The starting design is a nanobody modelled against the transcriptional regulator ArsR from Acetobacteraceae, where it sits on a largely helical, hydrophobic surface. All structures and binding outcomes here come from computational prediction, not from measurement.

Target sequence: MSAAARVRVFAHPHRLMILSRLLRGECTVGEIDAATGIGQPALSQQLAQLRRAETVRTRREARQIHYSLADAHVATCVRTIEVMFGGGRASAAAALVREGGLEPP

Starting nanobody: QVQLVESGGGLVQPGGSLRLSCAASGFTIEDAIMYWVRQAPGKGPEWLSHMFEVMNDIKYTDSVKGRFTISRDNAKNTLYLQMNSLKPDDTAVYYCVALDLGSSFRFYWGQGTQVTVSS

Computed backbone of the complex, before any changes:
């Protein structure tokens, strides 16, 4: 998947809703559907895009697939985007400080 | 290798103007959320502005709105901050920051450039 295609993953309302819910922890497909209200088959299509972009990982347990954010960097991206669109400018600054620091390496 | 290099800082009088540049390499600025952040002496970091080009989203903090303008030149892979009507309170180190959404999902910081507004 190209860099431009990966960036567009974050520019889709349904995918942002899914990623935002996964900030709270691992979810089954049913739990994501209940929290987001996206519905099938759209939810399965969005989850496939998120897997292709490497923004989520899966774990099989019995007959269910559990989704989580791929790693801490993805989680930071999602939180940063949430803060940007939620109007919390001080929180955006705090996220930038936590992840990047202001001191040169 | 990702690198951000700020330039254009300096000493100006109150009411003056400066244009900061941030030359990016190792990624394409269209594939990132680009930010300007400053840190004044003895203060915490202050987010000033961001540009999320894919979503056509540009925002400013209230203290700079109307005085500062973020822009880009994608052909030069360069971000800009035009700063007008500068005040002593704008004295700080100014940082270009990128959140790479295209590949690494990481923040990258420039070295910073000093802006000093003084009579």
């Amino acid at each position: 998947m190209s860099a431009a295609a990966r960036v567009r993953v974050f520019a889709h309302p349904h995918r942002l809703m899914i990623l935002s819910r996964l900030l709270r922890g691992e979810c089954t497909v049913g739990e994501i559907d209940a929290a987001t209200g996206i519905g099938q088959p759209a939810l399965s299509q969005q989850l496939a895009q998120l897997r292709r972009a490497e923004t989520v990982r899966t774990r099989r347990e019995a007959r269910q697939i559990h989704y989580s954010l791929a790693d801490a960097h993805v989680a930071t991206c999602v939180r940063t985007i949430e803060v940007m669109f939620g109007g919390g400018r001080a929180s955006a600054a705090a996220a930038l400080v936590r992840e990047g620091g202001l001191e040169p390496p | 290798q990702v690198q951000l290099v700020e330039s254009g800082g300096g000493l100006v009088q109150p009411g003056g103007s400066l244009r900061l540049s941030c030359a990016a390499s190792g990624f394409t600025i269209e594939d990132a959320i680009m930010y300007w952040v400053r840190q004044a002496p003895g203060k915490g970091p202050e987010w000033l502005s961001h540009m999320f080009e894919v979503m056509n989203d540009i925002k400013y903090t209230d203290s700079v709105k109307g005085r500062f303008t973020i822009s880009r030149d994608n052909a030069k892979n360069t971000l800009y901050l035009q700063m007008n009507s500068l005040k002593p309170d704008d004295t700080a180190v100014y940082y270009c920051v990128a959140l790479d959404l295209g590949s690494s999902f990481r923040f990258y910081w420039g070295q910073g450039t000093q802006v000093t507004v003084s009579s």

Residues are numbered sequentially along each chain, without an antibody numbering scheme. The binder's CDR3 lies against target R6, F10, H73, C77 and T80, while its CDR1 and CDR2 cover target V7, M84 and F85. Its framework reaches target R89 and L102. Every swap is in the binder, and each candidate is built from and compared with the incumbent, the best design so far.

## Candidate 1

In CDR3, the backbone of G102 hydrogen-bonds to target R6. What does G102P do?

Prediction: Affinity is computed to be far lower, and no reliable pose emerges. Proline restricts the backbone and lacks an amide hydrogen, which may disrupt this turn.

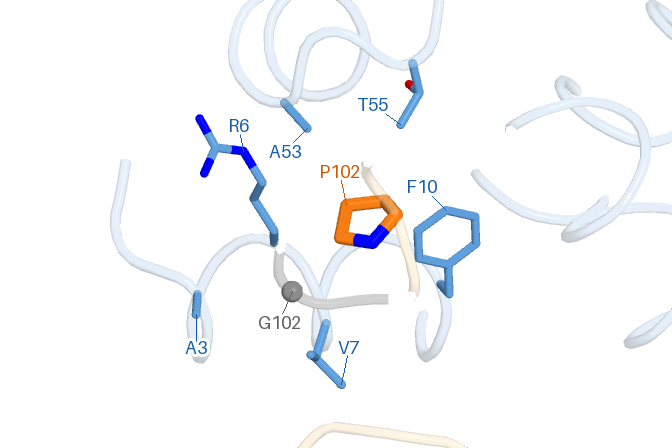
G102P laid onto the incumbent's pose near target R6 and V7, with the old side chain gray, the new one orange and target residues blue. Each close-up shows one of several predicted models, with close polar atoms joined by dashes; the description keeps to bonds found in a majority of the models.

## Candidate 2

F107, in CDR3, rests against target T76, T80, L96 and E99. How does F107Y fare?

Prediction: Predicted affinity is lower. The tyrosine hydrogen-bonds to target T80 and touches T76, G100 and L102, but leaves L96 and E99. The new bond may not repay the cost of burying a hydroxyl.

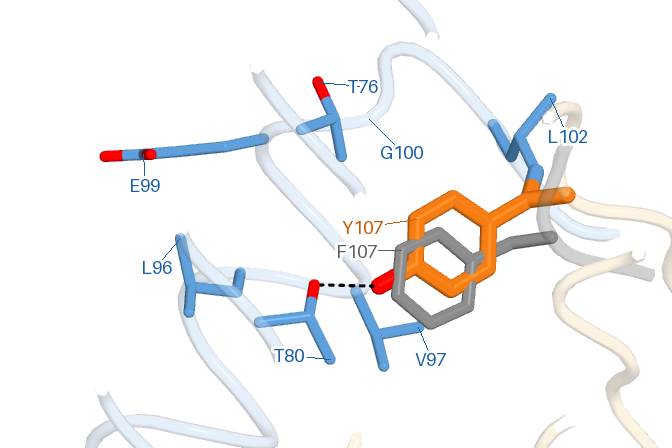
F107Y with target T76, T80, L96 and L102.

## Candidate 3

What happens when G102L replaces the glycine bonded to target R6?

Prediction: The swap is computed to be highly unfavorable, leaving the pose uncertain. The turn may need glycine's small size or backbone freedom.

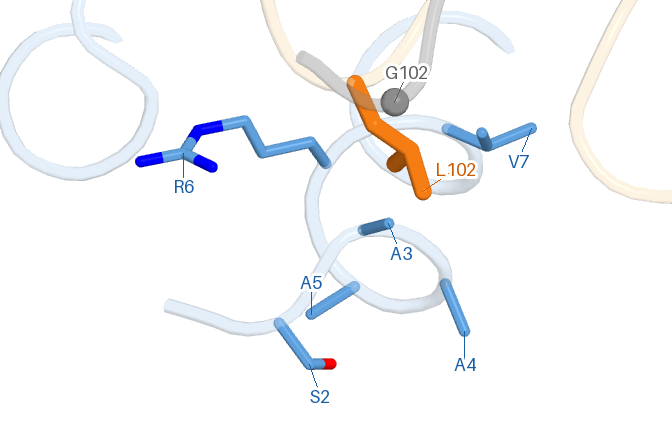
G102L laid onto the incumbent's pose near target A3, R6 and V7.

## Candidate 4

F105, in CDR3, nestles among target R6, F10, T55, H73, V74 and C77. What follows from F105Y?

Prediction: Predicted affinity is higher, and this becomes the incumbent. The ring stays against target F10, H73, V74 and C77, while the hydroxyl bonds to the backbone of A53. That ready polar partner probably explains the gain.

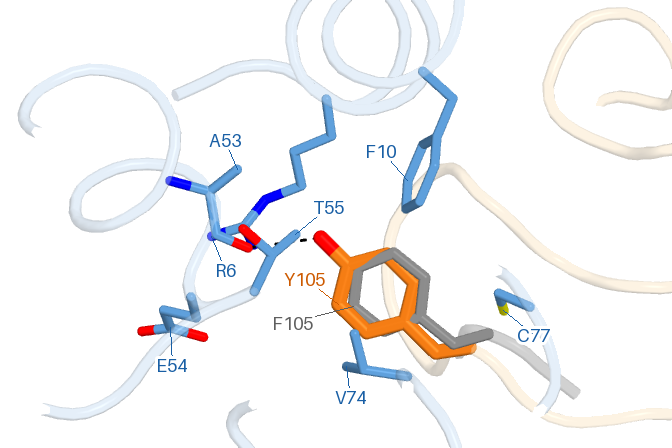
F105Y with target F10, A53, V74 and C77.

## Candidate 5

I33, in CDR1, contacts target M84, and G102 now only grazes target A3, R6 and V7. How does I33E+G102Q compare?

Prediction: Predicted affinity is much lower, with no dependable pose. A charge beside methionine and a crowded turn are both plausible causes.

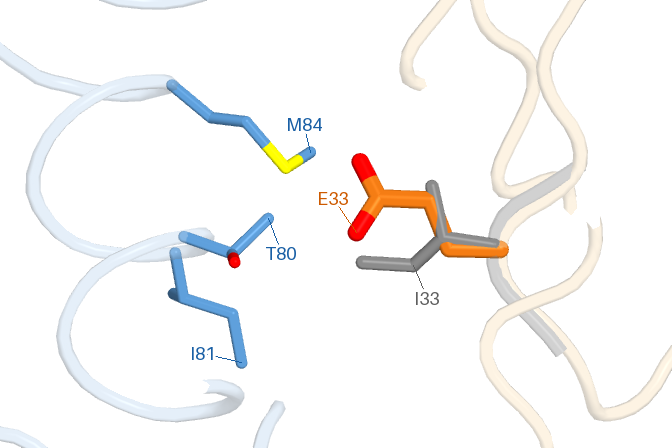
I33E laid onto the incumbent's pose near target T80, I81 and M84.

## Candidate 6

Y105 fills its pocket and bonds to target A53, while Y108, also in CDR3, has no lasting target contact. What does Y105F+Y108K do?

Prediction: The pair is computed to be strongly unfavorable. F105 resumes its original packing and the G102 bond to target R6 returns, but the A53 bond is gone. That probably explains part of the drop; K108, which makes no steady contact, may contribute indirectly.

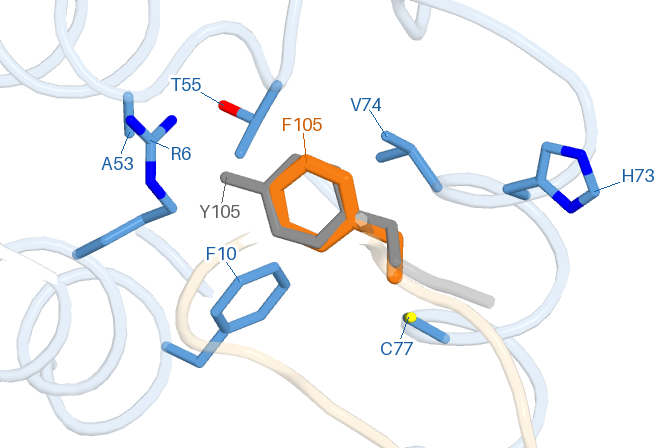
Y105F with target F10, A53 and H73.

## Candidate 7

L99, in CDR3, lies against target C77 and T80, and Y105 occupies the pocket by target F10. What comes of L99F+Y105L?

Prediction: Predicted affinity is far lower, and the model cannot place the binder reliably. Phenylalanine may crowd the target helix, while leucine gives up both ring and hydroxyl. Their effects cannot be separated.

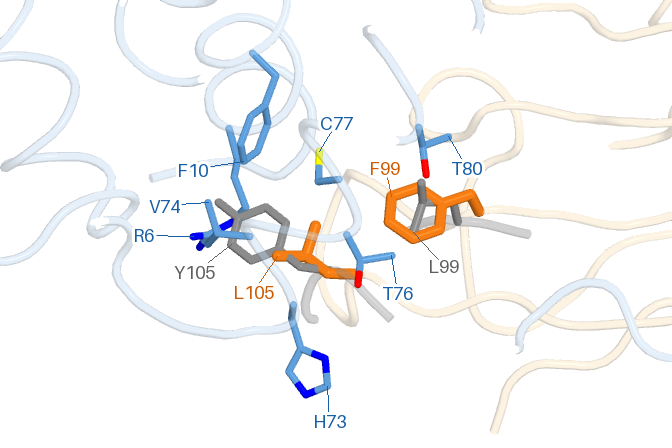
L99F+Y105L with target F10, H73, C77 and T80.

## Candidate 8

R106, in CDR3, leans on target H73 and hydrogen-bonds to it. How does R106T fare?

Prediction: This candidate has lower predicted affinity. Threonine still touches target H73 but loses the bond, probably because it is too short.

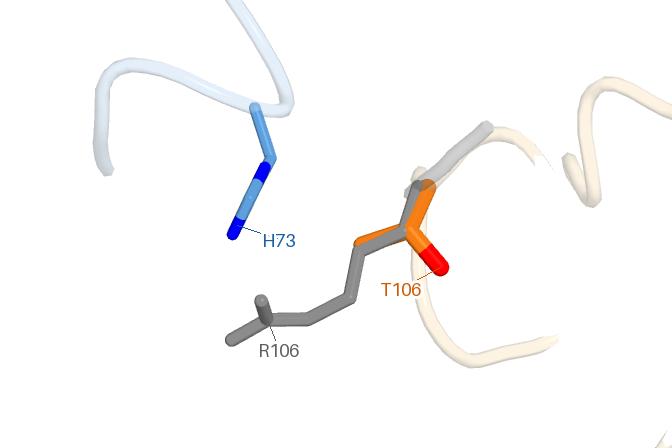
R106T with target H73.

## Candidate 9

Y35, in CDR1, now just brushes target T80, and F107 contacts target T76, G100 and L102. What is the effect of Y35F+F107A?

Prediction: The pair is computed to be favorable and joins Y105 in the incumbent. F35 settles against target T80 and L96. A107 makes no steady contact, and binder Y95 leaves target P104. Removing a hydroxyl and a bulky ring may let F35 seat better, though neither swap is tested alone.

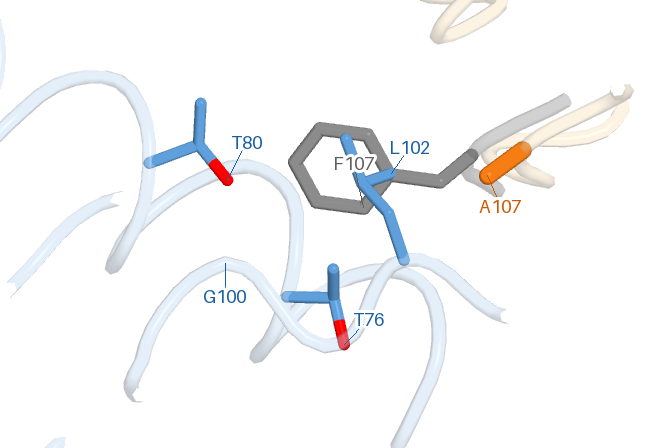
F107A with target T76, T80, G100 and L102.

## Candidate 10

G102 skims target A3, R6 and V7, and its neighbor S103 skims R6. How does G102N+S103N compare?

Prediction: Predicted affinity is lower. N102 touches target A3 and V7 and makes a backbone bond to R6, N103 has no steady partner, and binder V54 gains target R8. These contacts do not explain the decline; loop strain might.

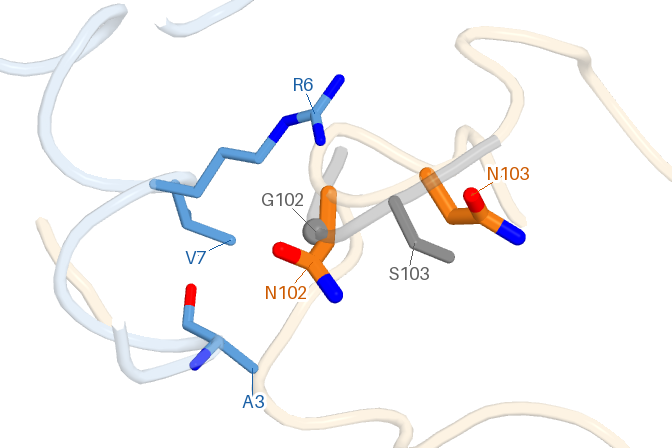
G102N+S103N with target A3, R6 and V7.

## Candidate 11

F52, in CDR2, sits on target M84 and F85. What does F52M do?

Prediction: Predicted affinity is essentially unchanged, so the incumbent stays. Methionine keeps that packing and reaches target F10. Binder V54 adds target R8 and A11, and binder V97 meets target L96. A long, flexible hydrophobic chain apparently can stand in for the ring.

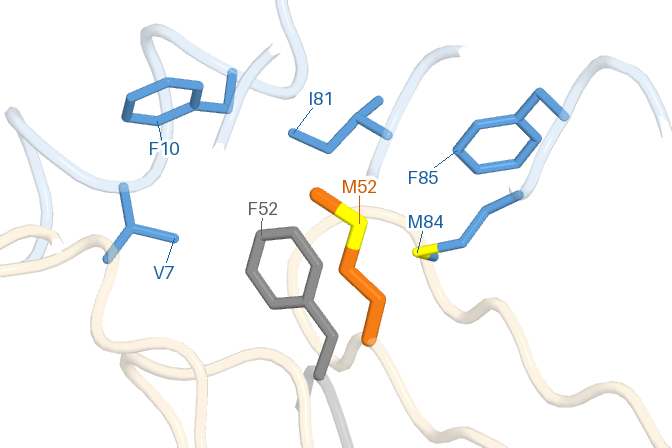
F52M with target F10, M84 and F85.

## Candidate 12

F52 covers target M84 and F85, while S104, in CDR3, lightly touches target H73. What follows from F52I+S104P?

Prediction: The combination is computed to be very unfavorable, and the pose shifts. I52 only grazes target V7 and A11, and P104 has no steady contact. Binder L101 gains target R6, but binder D31, F35 and D57 lose target V7, L96 and F85, respectively. Isoleucine's shorter reach or proline's rigidity could be responsible.

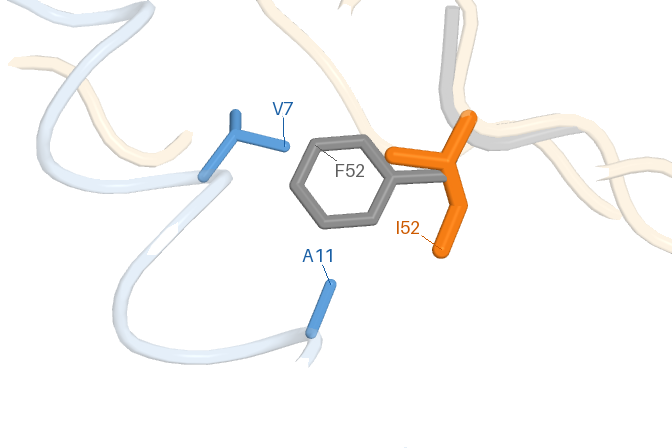
F52I near target V7 and A11, with the old binder laid onto the new pose.

## Candidate 13

In its pocket, Y105 now hydrogen-bonds to target R6 as well as the A53 backbone. How does Y105W fare?

Prediction: Predicted affinity is much lower. Tryptophan keeps the packing and adds target E54, but forms neither bond. The larger ring apparently cannot make up for the hydroxyl.

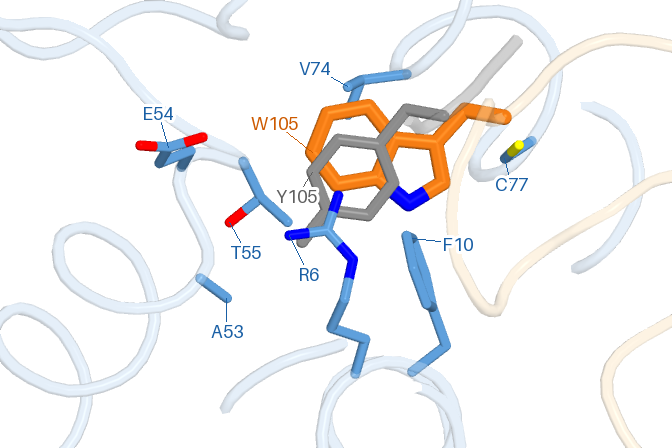
Y105W with target R6, F10, A53 and E54.

## Candidate 14

K59, in CDR2, touches the like-charged target R89, and G102 skims target A3, R6 and V7. What comes of K59Q+G102M?

Prediction: Together they are computed to be highly unfavorable. Q59 keeps target R89 without the repulsion, and M102 contacts R6 and V7. Binder D31 gains a salt bridge to target R8 and binder V54 gains R8 and A11, but both lose target V7, as does binder L101. Methionine may displace them, masking any benefit of Q59.

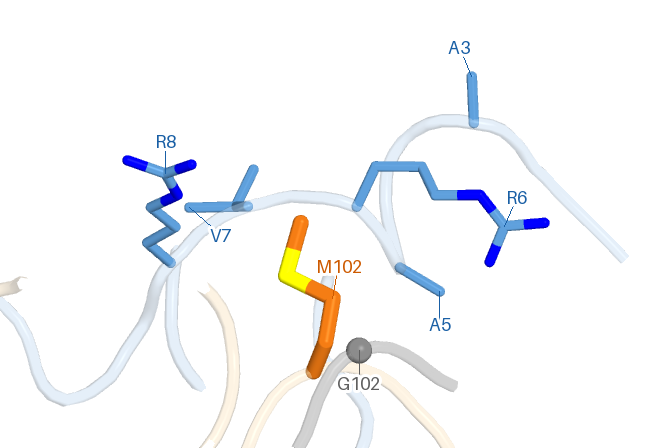
G102M with target R6, V7 and R8.

## Candidate 15

M55, in CDR2, contacts target A11 and F85, and L99 contacts target C77 and T80. What does M55L+L99P do?

Prediction: Predicted affinity is far lower, and no trustworthy pose results. Proline may distort the base of CDR3, though branched leucine could also fit poorly at 55.

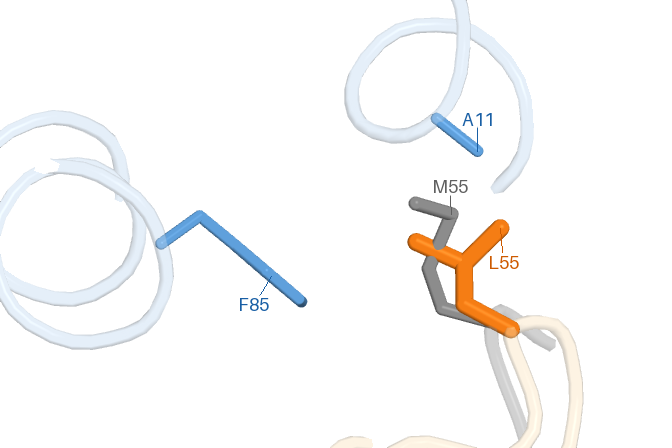
M55L laid onto the incumbent's pose near target A11 and F85.

## Candidate 16

In CDR2, V54 rests on target V7, and M55 on target A11 and F85. How does V54D+M55F compare?

Prediction: The pair is computed to be strongly unfavorable. The old contacts persist, F55 adds target F10, and binder F52 gains target V7. Holding aspartate against a hydrophobic valine may be costly, or the new ring may be too bulky.

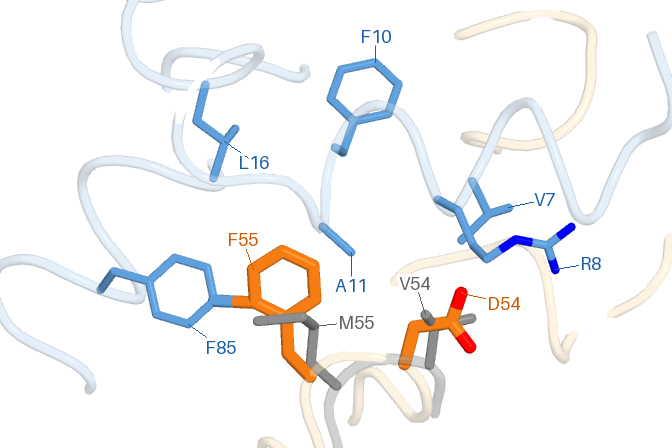
V54D+M55F with target V7, F10, A11 and F85.

## Candidate 17

F35 lies against target T80 and L96, and L99 against target C77 and T80. What is the effect of F35R+L99F?

Prediction: Much lower affinity is predicted, with the pose unresolved. Arginine would bring charge into a mostly nonpolar patch, and phenylalanine may overfill the space beside it.

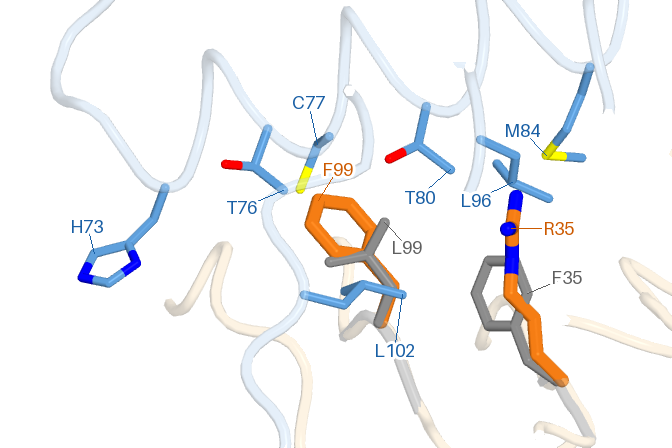
F35R+L99F laid onto the incumbent's pose near target C77, T80 and L96.

## Candidate 18

G102 makes only glancing contact with target A3, R6 and V7. How does G102H fare?

Prediction: Predicted affinity is far lower. Histidine presses on target A3 and R6, while binder I33 loses target I81. As with the other replacements here, a side chain seems to disturb the loop's fit.

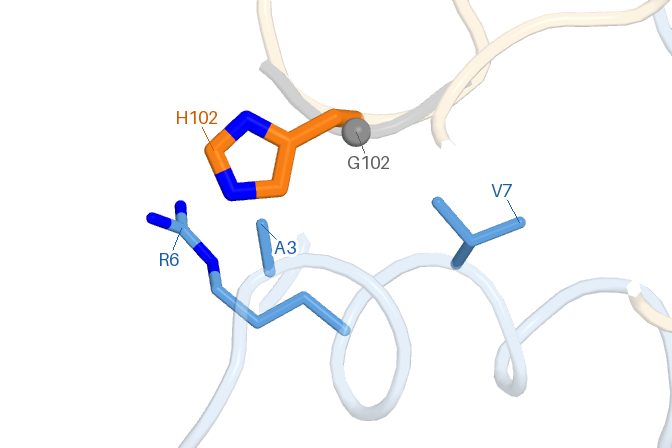
G102H with target A3, R6 and V7.

## Candidate 19

I33 now touches target I81 and M84. What follows from I33V?

Prediction: The swap is computed to be roughly neutral, and the incumbent stays. Valine keeps target M84 but loses I81. Binder L101 picks up target I81 and binder F52 gains target V7, which may compensate.

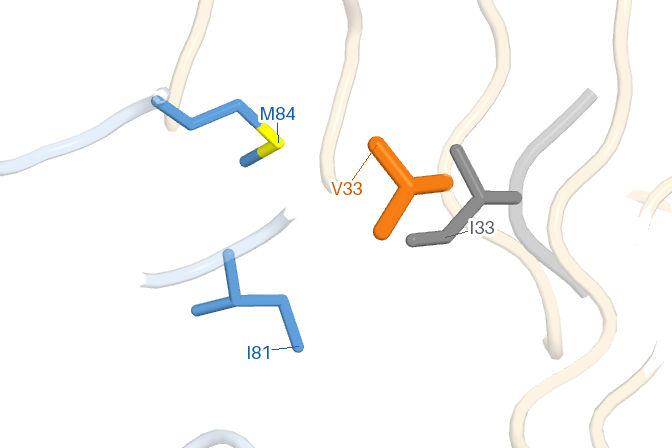
I33V with target I81 and M84.

## The best design and what the target wants

The best design is candidate 9, carrying Y35F+F105Y+F107A. Its modelled interface is confident, and its predicted affinity is far higher than the starting design's.

Final nanobody: QVQLVESGGGLVQPGGSLRLSCAASGFTIEDAIMFWVRQAPGKGPEWLSHMFEVMNDIKYTDSVKGRFTISRDNAKNTLYLQMNSLKPDDTAVYYCVALDLGSSYRAYWGQGTQVTVSS

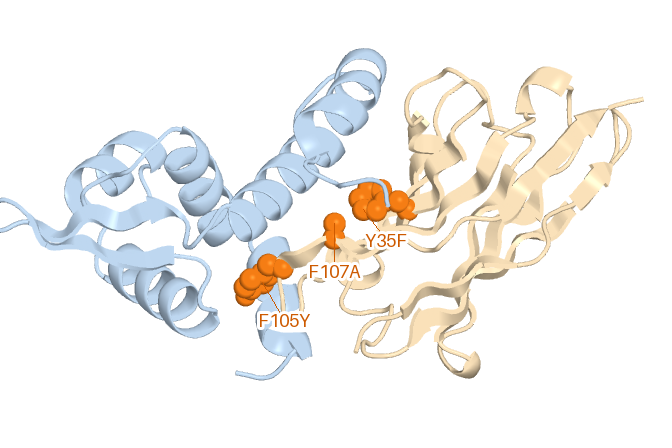
The final complex, with the target pale blue, the binder pale orange and side chains that differ from the start as orange spheres.

The predictions favor a close hydrophobic fit with well-placed hydrogen bonds. Binder position 105 does best with tyrosine, its ring against target F10, H73, V74 and C77 and its hydroxyl reaching A53 and R6. Binder R106 supplies a useful bond to target H73.

Around these, the favored design keeps nonpolar side chains: binder L99 and L101 on target C77, V54 on target V7, and M55 on target F85. Phenylalanine or methionine suits binder position 52, over target M84 and F85, and isoleucine or valine suits 33. Binder F35, against target T80 and L96, is favored in combination with a small A107.

The predictions argue against replacing binder G102, or placing tryptophan at 105 or tyrosine at 107. Charges at 33, 35 or 54, proline at 99 or 104, and phenylalanine at 99 also look risky, though each appears only alongside another swap. Extra contacts alone are no guarantee of higher predicted affinity.